A phenylalanine on a helix of the target, a STAS domain-containing protein, marks a site where nonpolar side chains lie beside a loop with backbone available for hydrogen bonding. The binder is a 117-residue nanobody. Nothing here was measured: structures and effects alike come from structure prediction.

Target: MLKISIASQSREKTVLKIEGWVSDSGVAVLERELVNHLQQAKQLLLDFTGVMAVDADGIDLLRRNRKQLQLRAGSAFIRALLSMNGLQPEN

Starting nanobody: EVQLVESGGGLVQPGGSLRLSCVGSGRTINYYTMGWYRQAPGQEPEFLARITSGGGTNYADSVKGRFTISRDLAKSTVYLQMDYLKPEDTAVYYCNAYRAKSGFFAWGQGTQVTVSS

Predicted complex (target, then binder):
């Protein structure tokens, strides 16, 4: 199960808190949210502190959108995981 | 897919022992390679041990001989037995599940282990 909430919102950047599983059907949910929010803001910050799982489709979604995404890992464990997959989390 | 919850962490004196548990729900753990990682403040995560779906085990050199991974499939639980604990073992310990078929990788919330007098 995936929960997405708005932590803050502006024309330049929107911060989304991501909780749960970025896998299976959750990947489609996340993709729809990315598409929707990127229509209204130039950049999205995804806060992954509450993420508990990913799969290959989830990682691919993040990589395809990496130029418009900033990622907050929430821990050095999550930071290492994202970095090993070619993503650059800001903490 | 599987959800993971770690438990069994705590404060222990140097030279002591502790057993961590990781309960998997939602799907049986025998579909996954199960493992343990730890992370100390200011450091990168460190692999400790894994047990494959077939029961094969691997250990990091830093813990070989002191830590033992095992599982009870009937209870859907993976264990990490930690013996001869040292202050350097102080960290948050995470259980994880991996399935190569889908690239699925899950972890729990972590359990704190503190080795101190």
């Amino acid at each position: 199960m995936l929960k997405i909430s708005i932590a803050s919102q502006s024309r330049e950047k929107t911060v989304l808190k991501i909780e749960g599983w970025v896998s299976d059907s959750g990947v489609a949910v996340l993709e729809r949210e990315l598409v929707n929010h990127l229509q209204q803001a130039k950049q999205l910050l995804l806060d992954f502190t509450g993420v508990m799982a990913v799969d290959a489709d989830g990682i691919d979604l993040l990589r395809r959108n990496r130029k418009q995404l900033q990622l907050r890992a929430g821990s050095a464990f999550i930071r290492a995981l994202l970095s090993m997959n070619g993503l650059q989390p800001e903490n | 897919e599987v959800q993971l919850v770690e438990s069994g962490g705590g404060l222990v004196q140097p030279g002591g022992s502790l057993r961590l548990s990781c309960v998997g729900s939602g799907r049986t753990i025998n579909y996954y390679t199960m493992g343990w990682y730890r992370q100390a403040p200011g450091q990168e995560p460190e692999f400790l041990a894994r047990i494959t779906s077939g029961g094969g085990t691997n250990y990091a050199d830093s813990v070989k001989g002191r830590f033992t991974i095992s599982r009870d499939l009937a209870k859907s639980t993976v264990y990490l037995q930690m013996d001869y604990l040292k202050p350097e073992d102080t960290a948050v310990y995470y259980c994880n599940a991996y399935r190569a078929k889908s690239g699925f990788f899950a972890w729990g919330q972590g359990t704190q282990v503190t080795v101190s007098s």

Numbering runs sequentially along each chain, without an antibody scheme. The binder's framework Tyr37 and Pro45 meet that phenylalanine, target Phe77. Its Trp107 lies against target Val51 to Val54, Phe77, Ile78 and Leu81, while Ser102 and Phe105, in the CDR3 loop, pair their backbones with target Ala56 and Val54. All mutations are in the binder, and each mutant is compared with the template, the best design so far.

## Mutant 1

The way I see it, p.Gly103Gln+p.Phe104Leu+p.Phe105Val is a large predicted loss for binding. In the template, Phe104 rests on target Ser23 and Ala53, and Phe105 on target Phe77 and Leu81. Valine may be too short for the latter patch, but the mutant has no reliable pose to inspect.

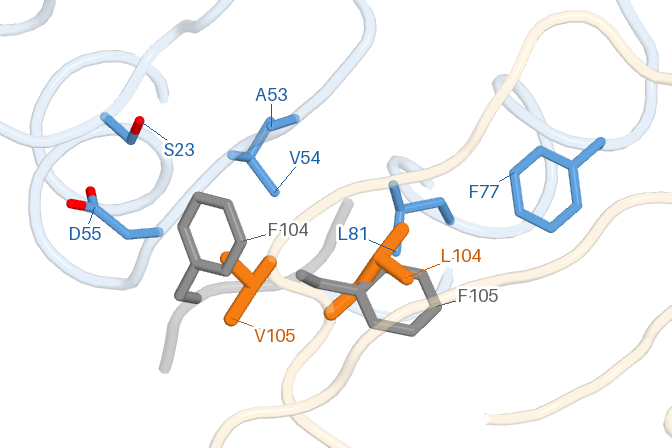
p.Phe104Leu+p.Phe105Val overlaid on the template pose, with old side chains gray, new ones orange, and target residues, including Ala53 and Phe77, blue. In every panel, a dashed line is a polar contact in that particular model; the description keeps to bonds found in a majority of the models.

## Mutant 2

With p.Gly56Ser+p.Ser102Thr, the predicted association seems to hold. Binder position 56, in CDR2, makes no lasting contact either way. Thr102 keeps the hydrogen bond to target Ala56, which needs only backbone atoms, and Phe104 gains contact with target Trp21. The template stays.

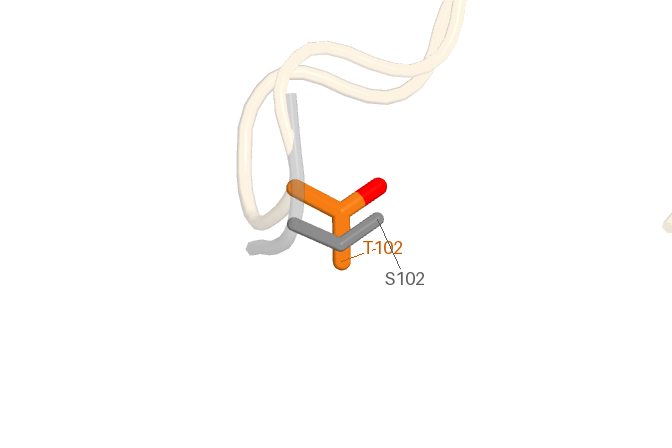
p.Ser102Thr, with no target residue near enough to draw.

## Mutant 3

Predicted affinity following p.Phe104Ile+p.Phe105Tyr+p.Ala106Gly decreases sharply, and the pose becomes uncertain. Tyrosine would bring a hydroxyl toward nonpolar target Phe77 and Leu81, while glycine removes the methyl that touched target Ala53. Either could be costly, as could isoleucine's branching.

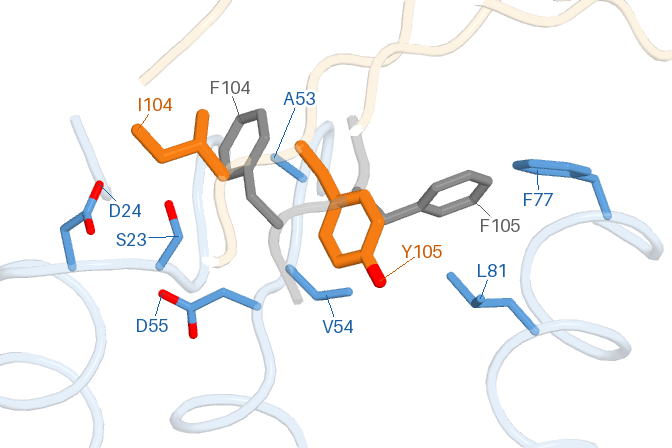
p.Phe104Ile+p.Phe105Tyr overlaid on the template pose near target Ala53, Phe77 and Leu81.

## Mutant 4

If p.Gly56Ser+p.Gly103Arg+p.Phe104Leu is engineered into this binder, the target is predicted to find it a much tighter partner. Arg103 lies against target Ala56, which glycine only grazed. Leu104 settles on target Asp55 instead of Ser23 and Ala53, Tyr37 leaves target Phe77, and Ser56 stays out of contact. Better packing along the target loop is plausible, though credit cannot be divided. This becomes the template.

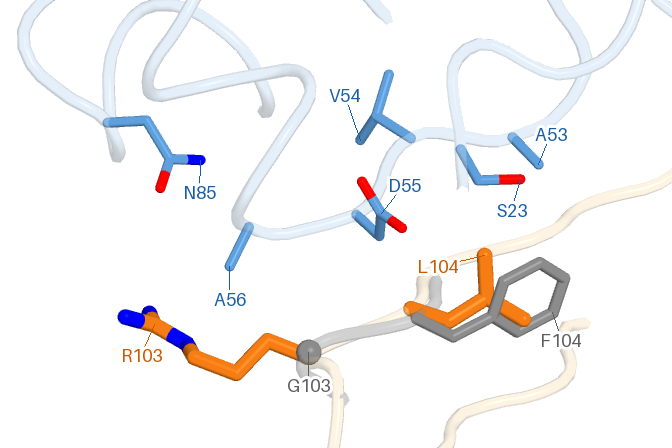
p.Gly103Arg+p.Phe104Leu beside target Ala53, Asp55 and Ala56.

## Mutant 5

I read p.Lys101Arg+p.Ser102Thr+p.Phe105Trp as a large predicted loss. Position 101 remains out of contact, the backbone bonds at 102 and 105 survive, and Trp105 reaches target Leu81. Tyr37 regains target Phe77, but Gln39 loses its hydrogen bond to that residue's backbone, and Trp107 leaves target Val54. The larger ring may be displacing its neighbours.

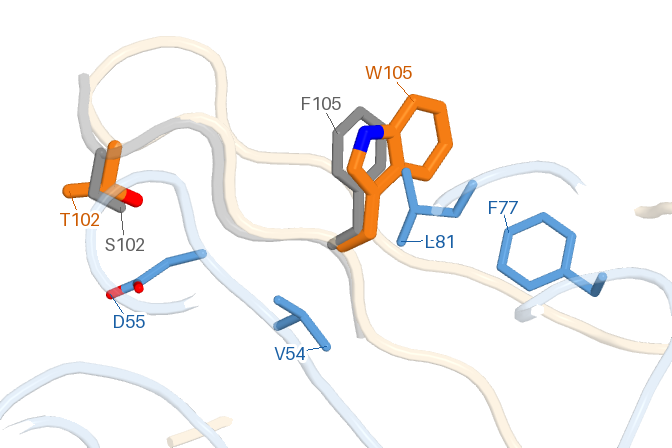
p.Ser102Thr+p.Phe105Trp with target Val54, Phe77 and Leu81.

## Mutant 6

With p.Arg103Gly+p.Leu104Phe+p.Phe105Trp, the modelled association seems to deteriorate badly. The side chains that met target Ala56 and Asp55 revert, and no dependable pose emerges. Only Ser56 and Trp105 distinguish this sequence from the start, which has a defined pose, so suspicion falls on tryptophan.

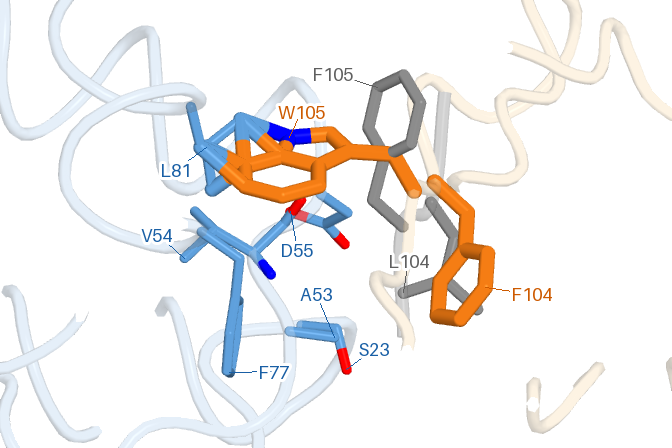
p.Leu104Phe+p.Phe105Trp near target Asp55, Phe77 and Leu81.

## Mutant 7

Computed affinity following p.Ser102Ala+p.Leu104Ile falls steeply, leaving no trustworthy pose. Alanine could still offer the backbone bond to target Ala56, but lacks serine's hydroxyl. Isoleucine branches closer to the backbone than leucine and may fit poorly against target Asp55.

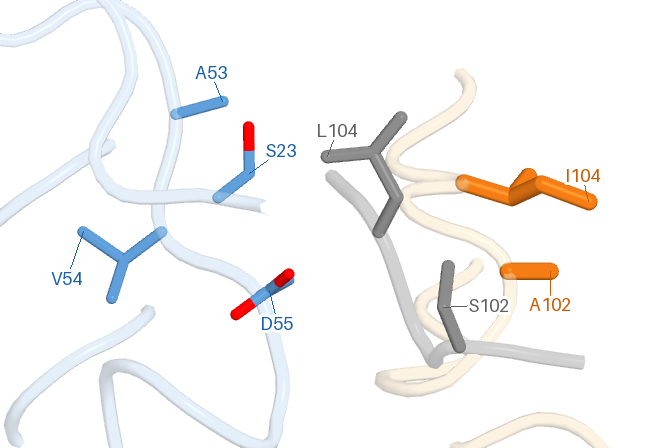
p.Ser102Ala+p.Leu104Ile near target Ala53, Val54 and Asp55.

## Mutant 8

Given p.Tyr98Glu+p.Ser102Thr, the target is expected to find the binder a tighter partner. Neither residue at CDR3 position 98 touches the target steadily, and Thr102 preserves the bond to target Ala56, so contacts do not explain the gain. Both mutations enter the template.

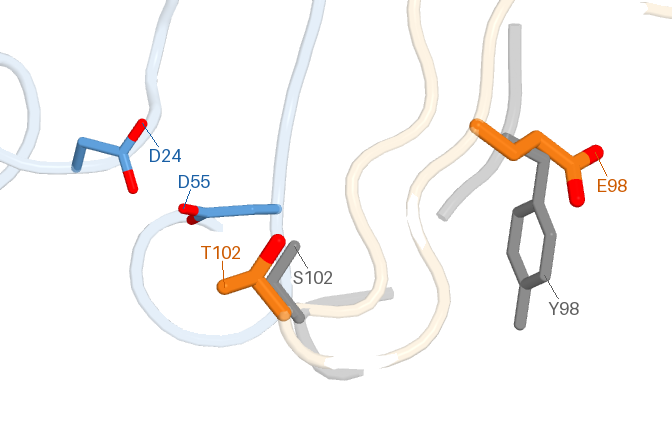
p.Tyr98Glu+p.Ser102Thr with target Asp24 and Asp55.

## Mutant 9

To my eye, p.Ala100Lys+p.Thr102Ser+p.Arg103Gly is a non-event for predicted binding. Position 100 stays out of contact, Ser102 retains the backbone bond, and Gly103 merely brushes target Val54, Asp55 and Ala56. Arginine's packing on Ala56 appears dispensable in this setting. The template is kept.

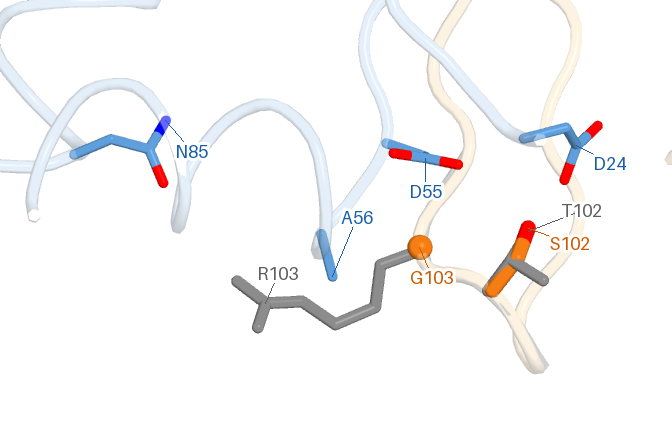
p.Thr102Ser+p.Arg103Gly near target Asp55 and Ala56.

## Mutant 10

With p.Leu104Phe+p.Phe105Trp, the computed association seems to weaken greatly. Leu104 in this template bridges target Trp21 and Asp55; phenylalanine trades Trp21 for Ala53. Trp105 shifts from target Phe77 to Leu81 and Met84, and Glu1 and Val2 also lose target Trp21. A new salt bridge from Arg103 to target Asp60 does not make up for what looks like a poorer fit.

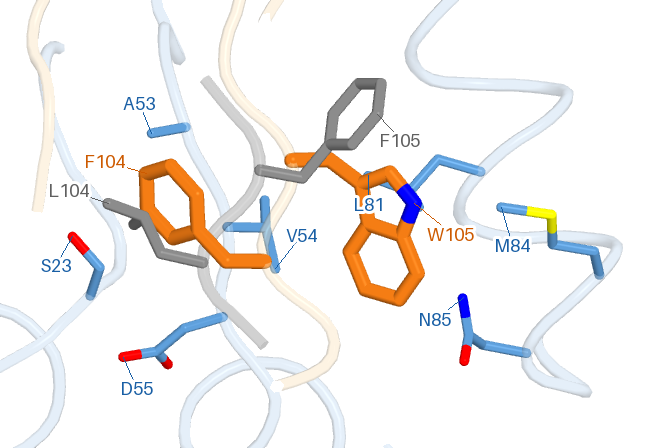
p.Leu104Phe+p.Phe105Trp with target Ala53, Asp55, Leu81 and Met84.

## Mutant 11

Predicted affinity after p.Leu104Gln+p.Phe105Ala drops far below the template's, and the binder cannot be placed reliably. Glutamine puts a polar amide where leucine met target Trp21, and alanine removes the ring that met target Phe77. Both probably sacrifice hydrophobic packing.

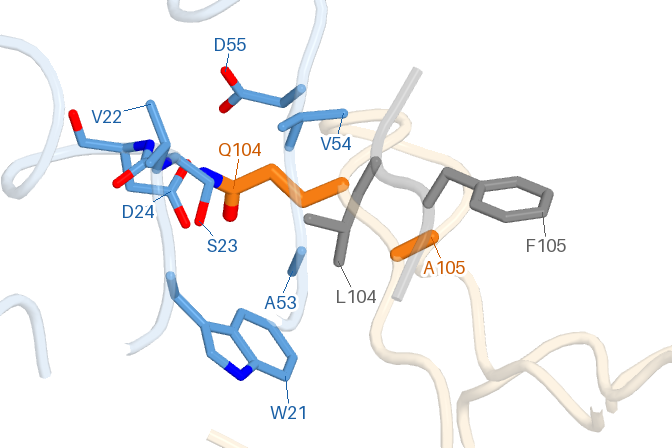
p.Leu104Gln+p.Phe105Ala overlaid on the template pose near target Trp21 and Asp55.

## Mutant 12

If the binder carries p.Leu104Pro+p.Phe105Asp+p.Ala106Leu, the target is predicted to find it a far looser partner. No convincing pose remains. Proline constrains the backbone beside the bond to target Val54, aspartate brings charge toward target Phe77, and leucine may crowd alanine's place against target Trp21 and Ala53.

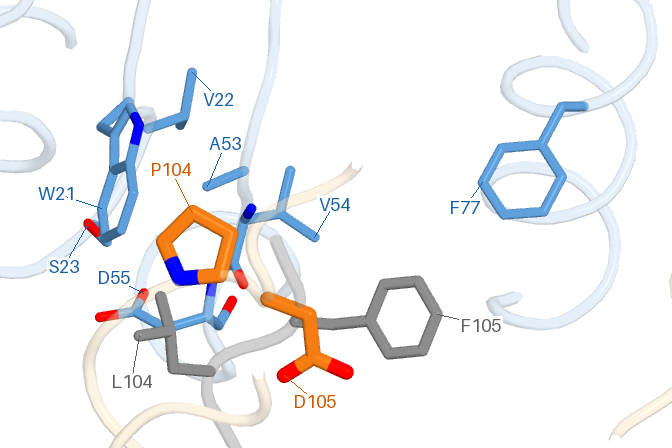
p.Leu104Pro+p.Phe105Asp overlaid on the template pose near target Trp21, Val54 and Phe77.

## Mutant 13

As I see it, p.Tyr32Ser+p.Leu104Phe is a heavy loss for modelled binding. Serine removes CDR1's faint touch on target Trp21. Phe104 keeps target Asp55 but loses Trp21, as does Ala106, and Thr102's bond to target Ala56 disappears. Although Val2 and Gln3 form new contacts with Trp21, CDR3 appears less well seated.

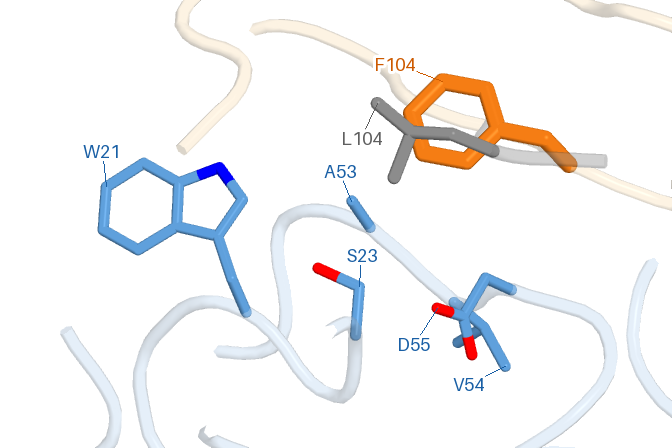
p.Leu104Phe beside target Trp21 and Asp55.

## Mutant 14

With p.Arg103Tyr+p.Phe105Thr+p.Ala106Tyr, the predicted association seems to deteriorate severely, and the pose is unresolved. A rigid ring replaces arginine at target Ala56, threonine offers target Phe77 little surface, and Tyr106 may be too bulky beside target Trp21 and Ala53.

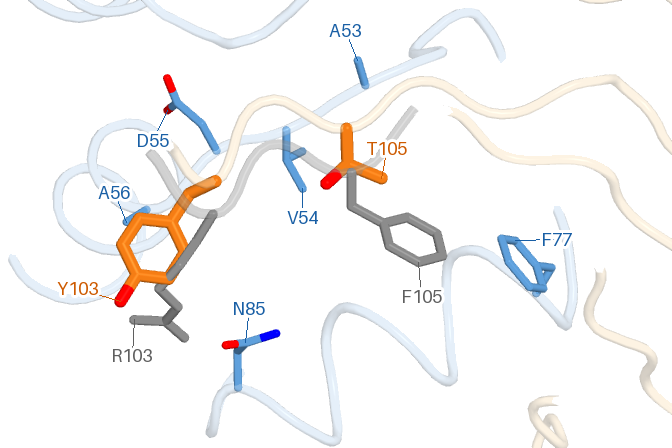
p.Arg103Tyr+p.Phe105Thr overlaid on the template pose near target Ala56 and Phe77.

## Mutant 15

Expected affinity following p.Tyr32Phe+p.Thr102Ser+p.Leu104Tyr decreases greatly, with no secure placement. Position 32 only skimmed target Trp21, and serine has served at 102 before. Tyrosine in leucine's place between target Trp21 and Asp55 is therefore the likeliest cause.

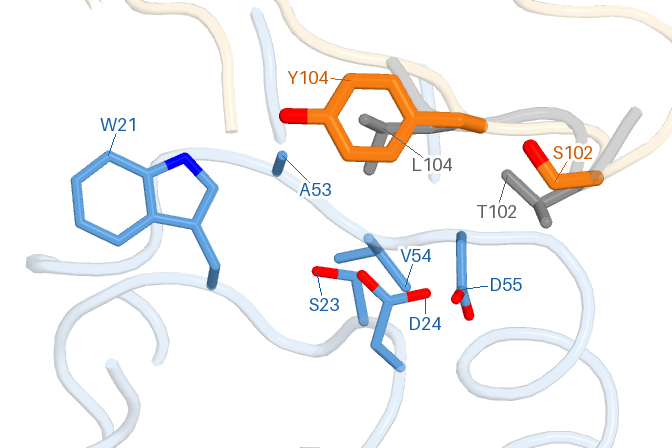
p.Thr102Ser+p.Leu104Tyr near target Trp21, Ser23 and Asp55.

## Mutant 16

If p.Thr102Tyr+p.Leu104Arg is introduced, the target is expected to find the binder a much looser partner. Arginine might seem suited to target Asp55, but leucine's contribution there and on target Trp21 is packing. Tyrosine also adds bulk beside the bond to target Ala56. Lacking a credible pose, the mutant cannot show which matters.

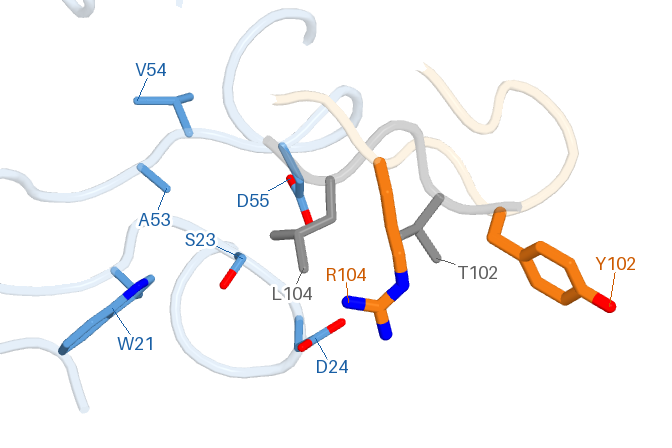
p.Thr102Tyr+p.Leu104Arg near target Trp21, Asp24 and Asp55.

## Mutant 17

I take p.Glu98Tyr+p.Thr102Ser+p.Arg103Gly to be a large predicted loss, with no settled pose. This sequence differs from mutant 4 only by glycine at 103, so arginine, which packs on target Ala56, appears important there. Mutant 9 tolerates glycine but carries Glu98 and Lys100, which may compensate indirectly.

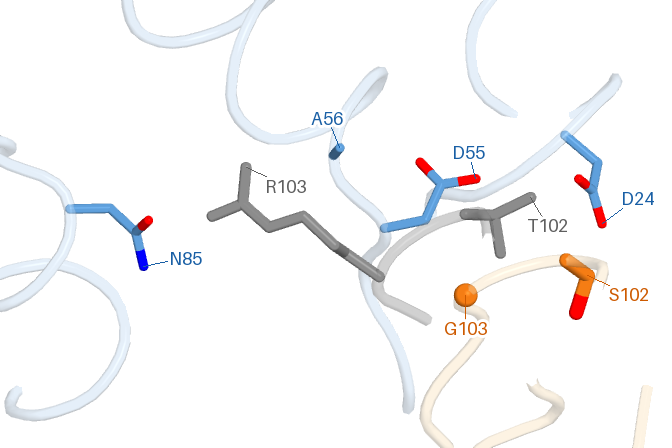
p.Thr102Ser+p.Arg103Gly overlaid on the template pose near target Asp55 and Ala56.

## Mutant 18

With p.Arg103Gln+p.Leu104Tyr, the modelled association seems to worsen greatly, and the pose is again uncertain. Glutamine shortens and neutralizes the side chain at target Ala56. Tyrosine repeats a mutation from mutant 15, suggesting that its ring suits target Trp21 and Asp55 less well than leucine does.

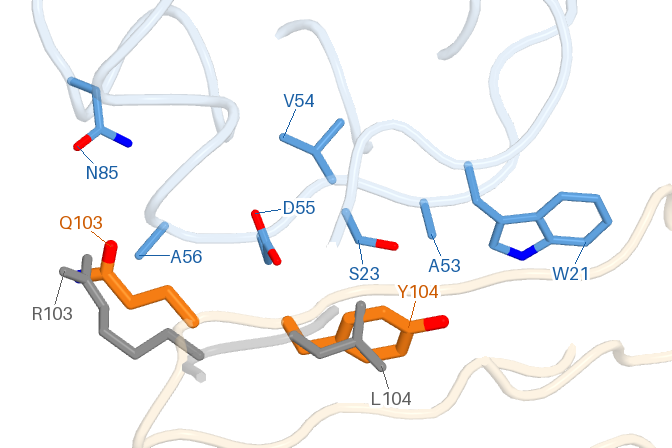
p.Arg103Gln+p.Leu104Tyr near target Trp21, Asp55 and Ala56.

## The final design

The best design is mutant 8, carrying p.Gly56Ser+p.Tyr98Glu+p.Ser102Thr+p.Gly103Arg+p.Phe104Leu. It is predicted to bind far better than the start, with a confidently modelled interface.

Final nanobody: EVQLVESGGGLVQPGGSLRLSCVGSGRTINYYTMGWYRQAPGQEPEFLARITSGGSTNYADSVKGRFTISRDLAKSTVYLQMDYLKPEDTAVYYCNAERAKTRLFAWGQGTQVTVSS

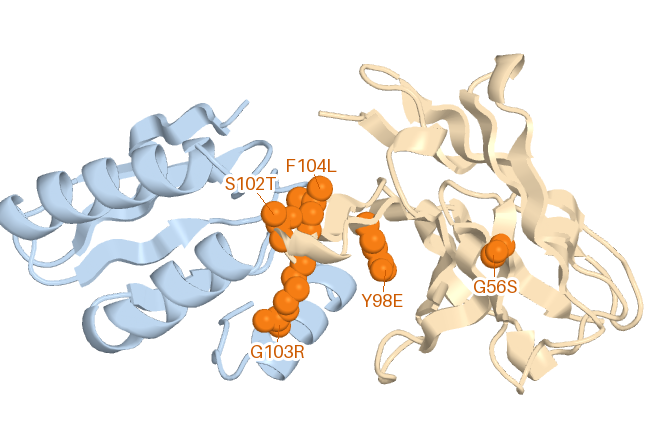
The final complex, with the target pale blue, the binder pale orange and side chains changed from the start as orange spheres.

## What the target wants

The predictions favor backbone pairing flanked by closely fitted nonpolar side chains. Binder positions 102, 105 and 107 hydrogen-bond to target Ala56, Val54 and Met52. Trp107, never varied, covers the hydrophobic patch, while framework Gln39, Pro45 and Tyr94 meet the helix around target Phe77.

In CDR3, they favor serine or threonine at 102, leucine at 104 against target Trp21 and Asp55, phenylalanine at 105 against target Phe77, and small alanine at 106. Arginine is the safer choice at 103, and Glu98 is worth keeping although its role is unexplained.

The predictions discourage rings, polar groups, proline or isoleucine in place of Leu104, and every replacement tried for Phe105 or Ala106, though these were always tested alongside other mutations. An added contact, even a salt bridge, is no assurance of better predicted binding when the surrounding fit shifts.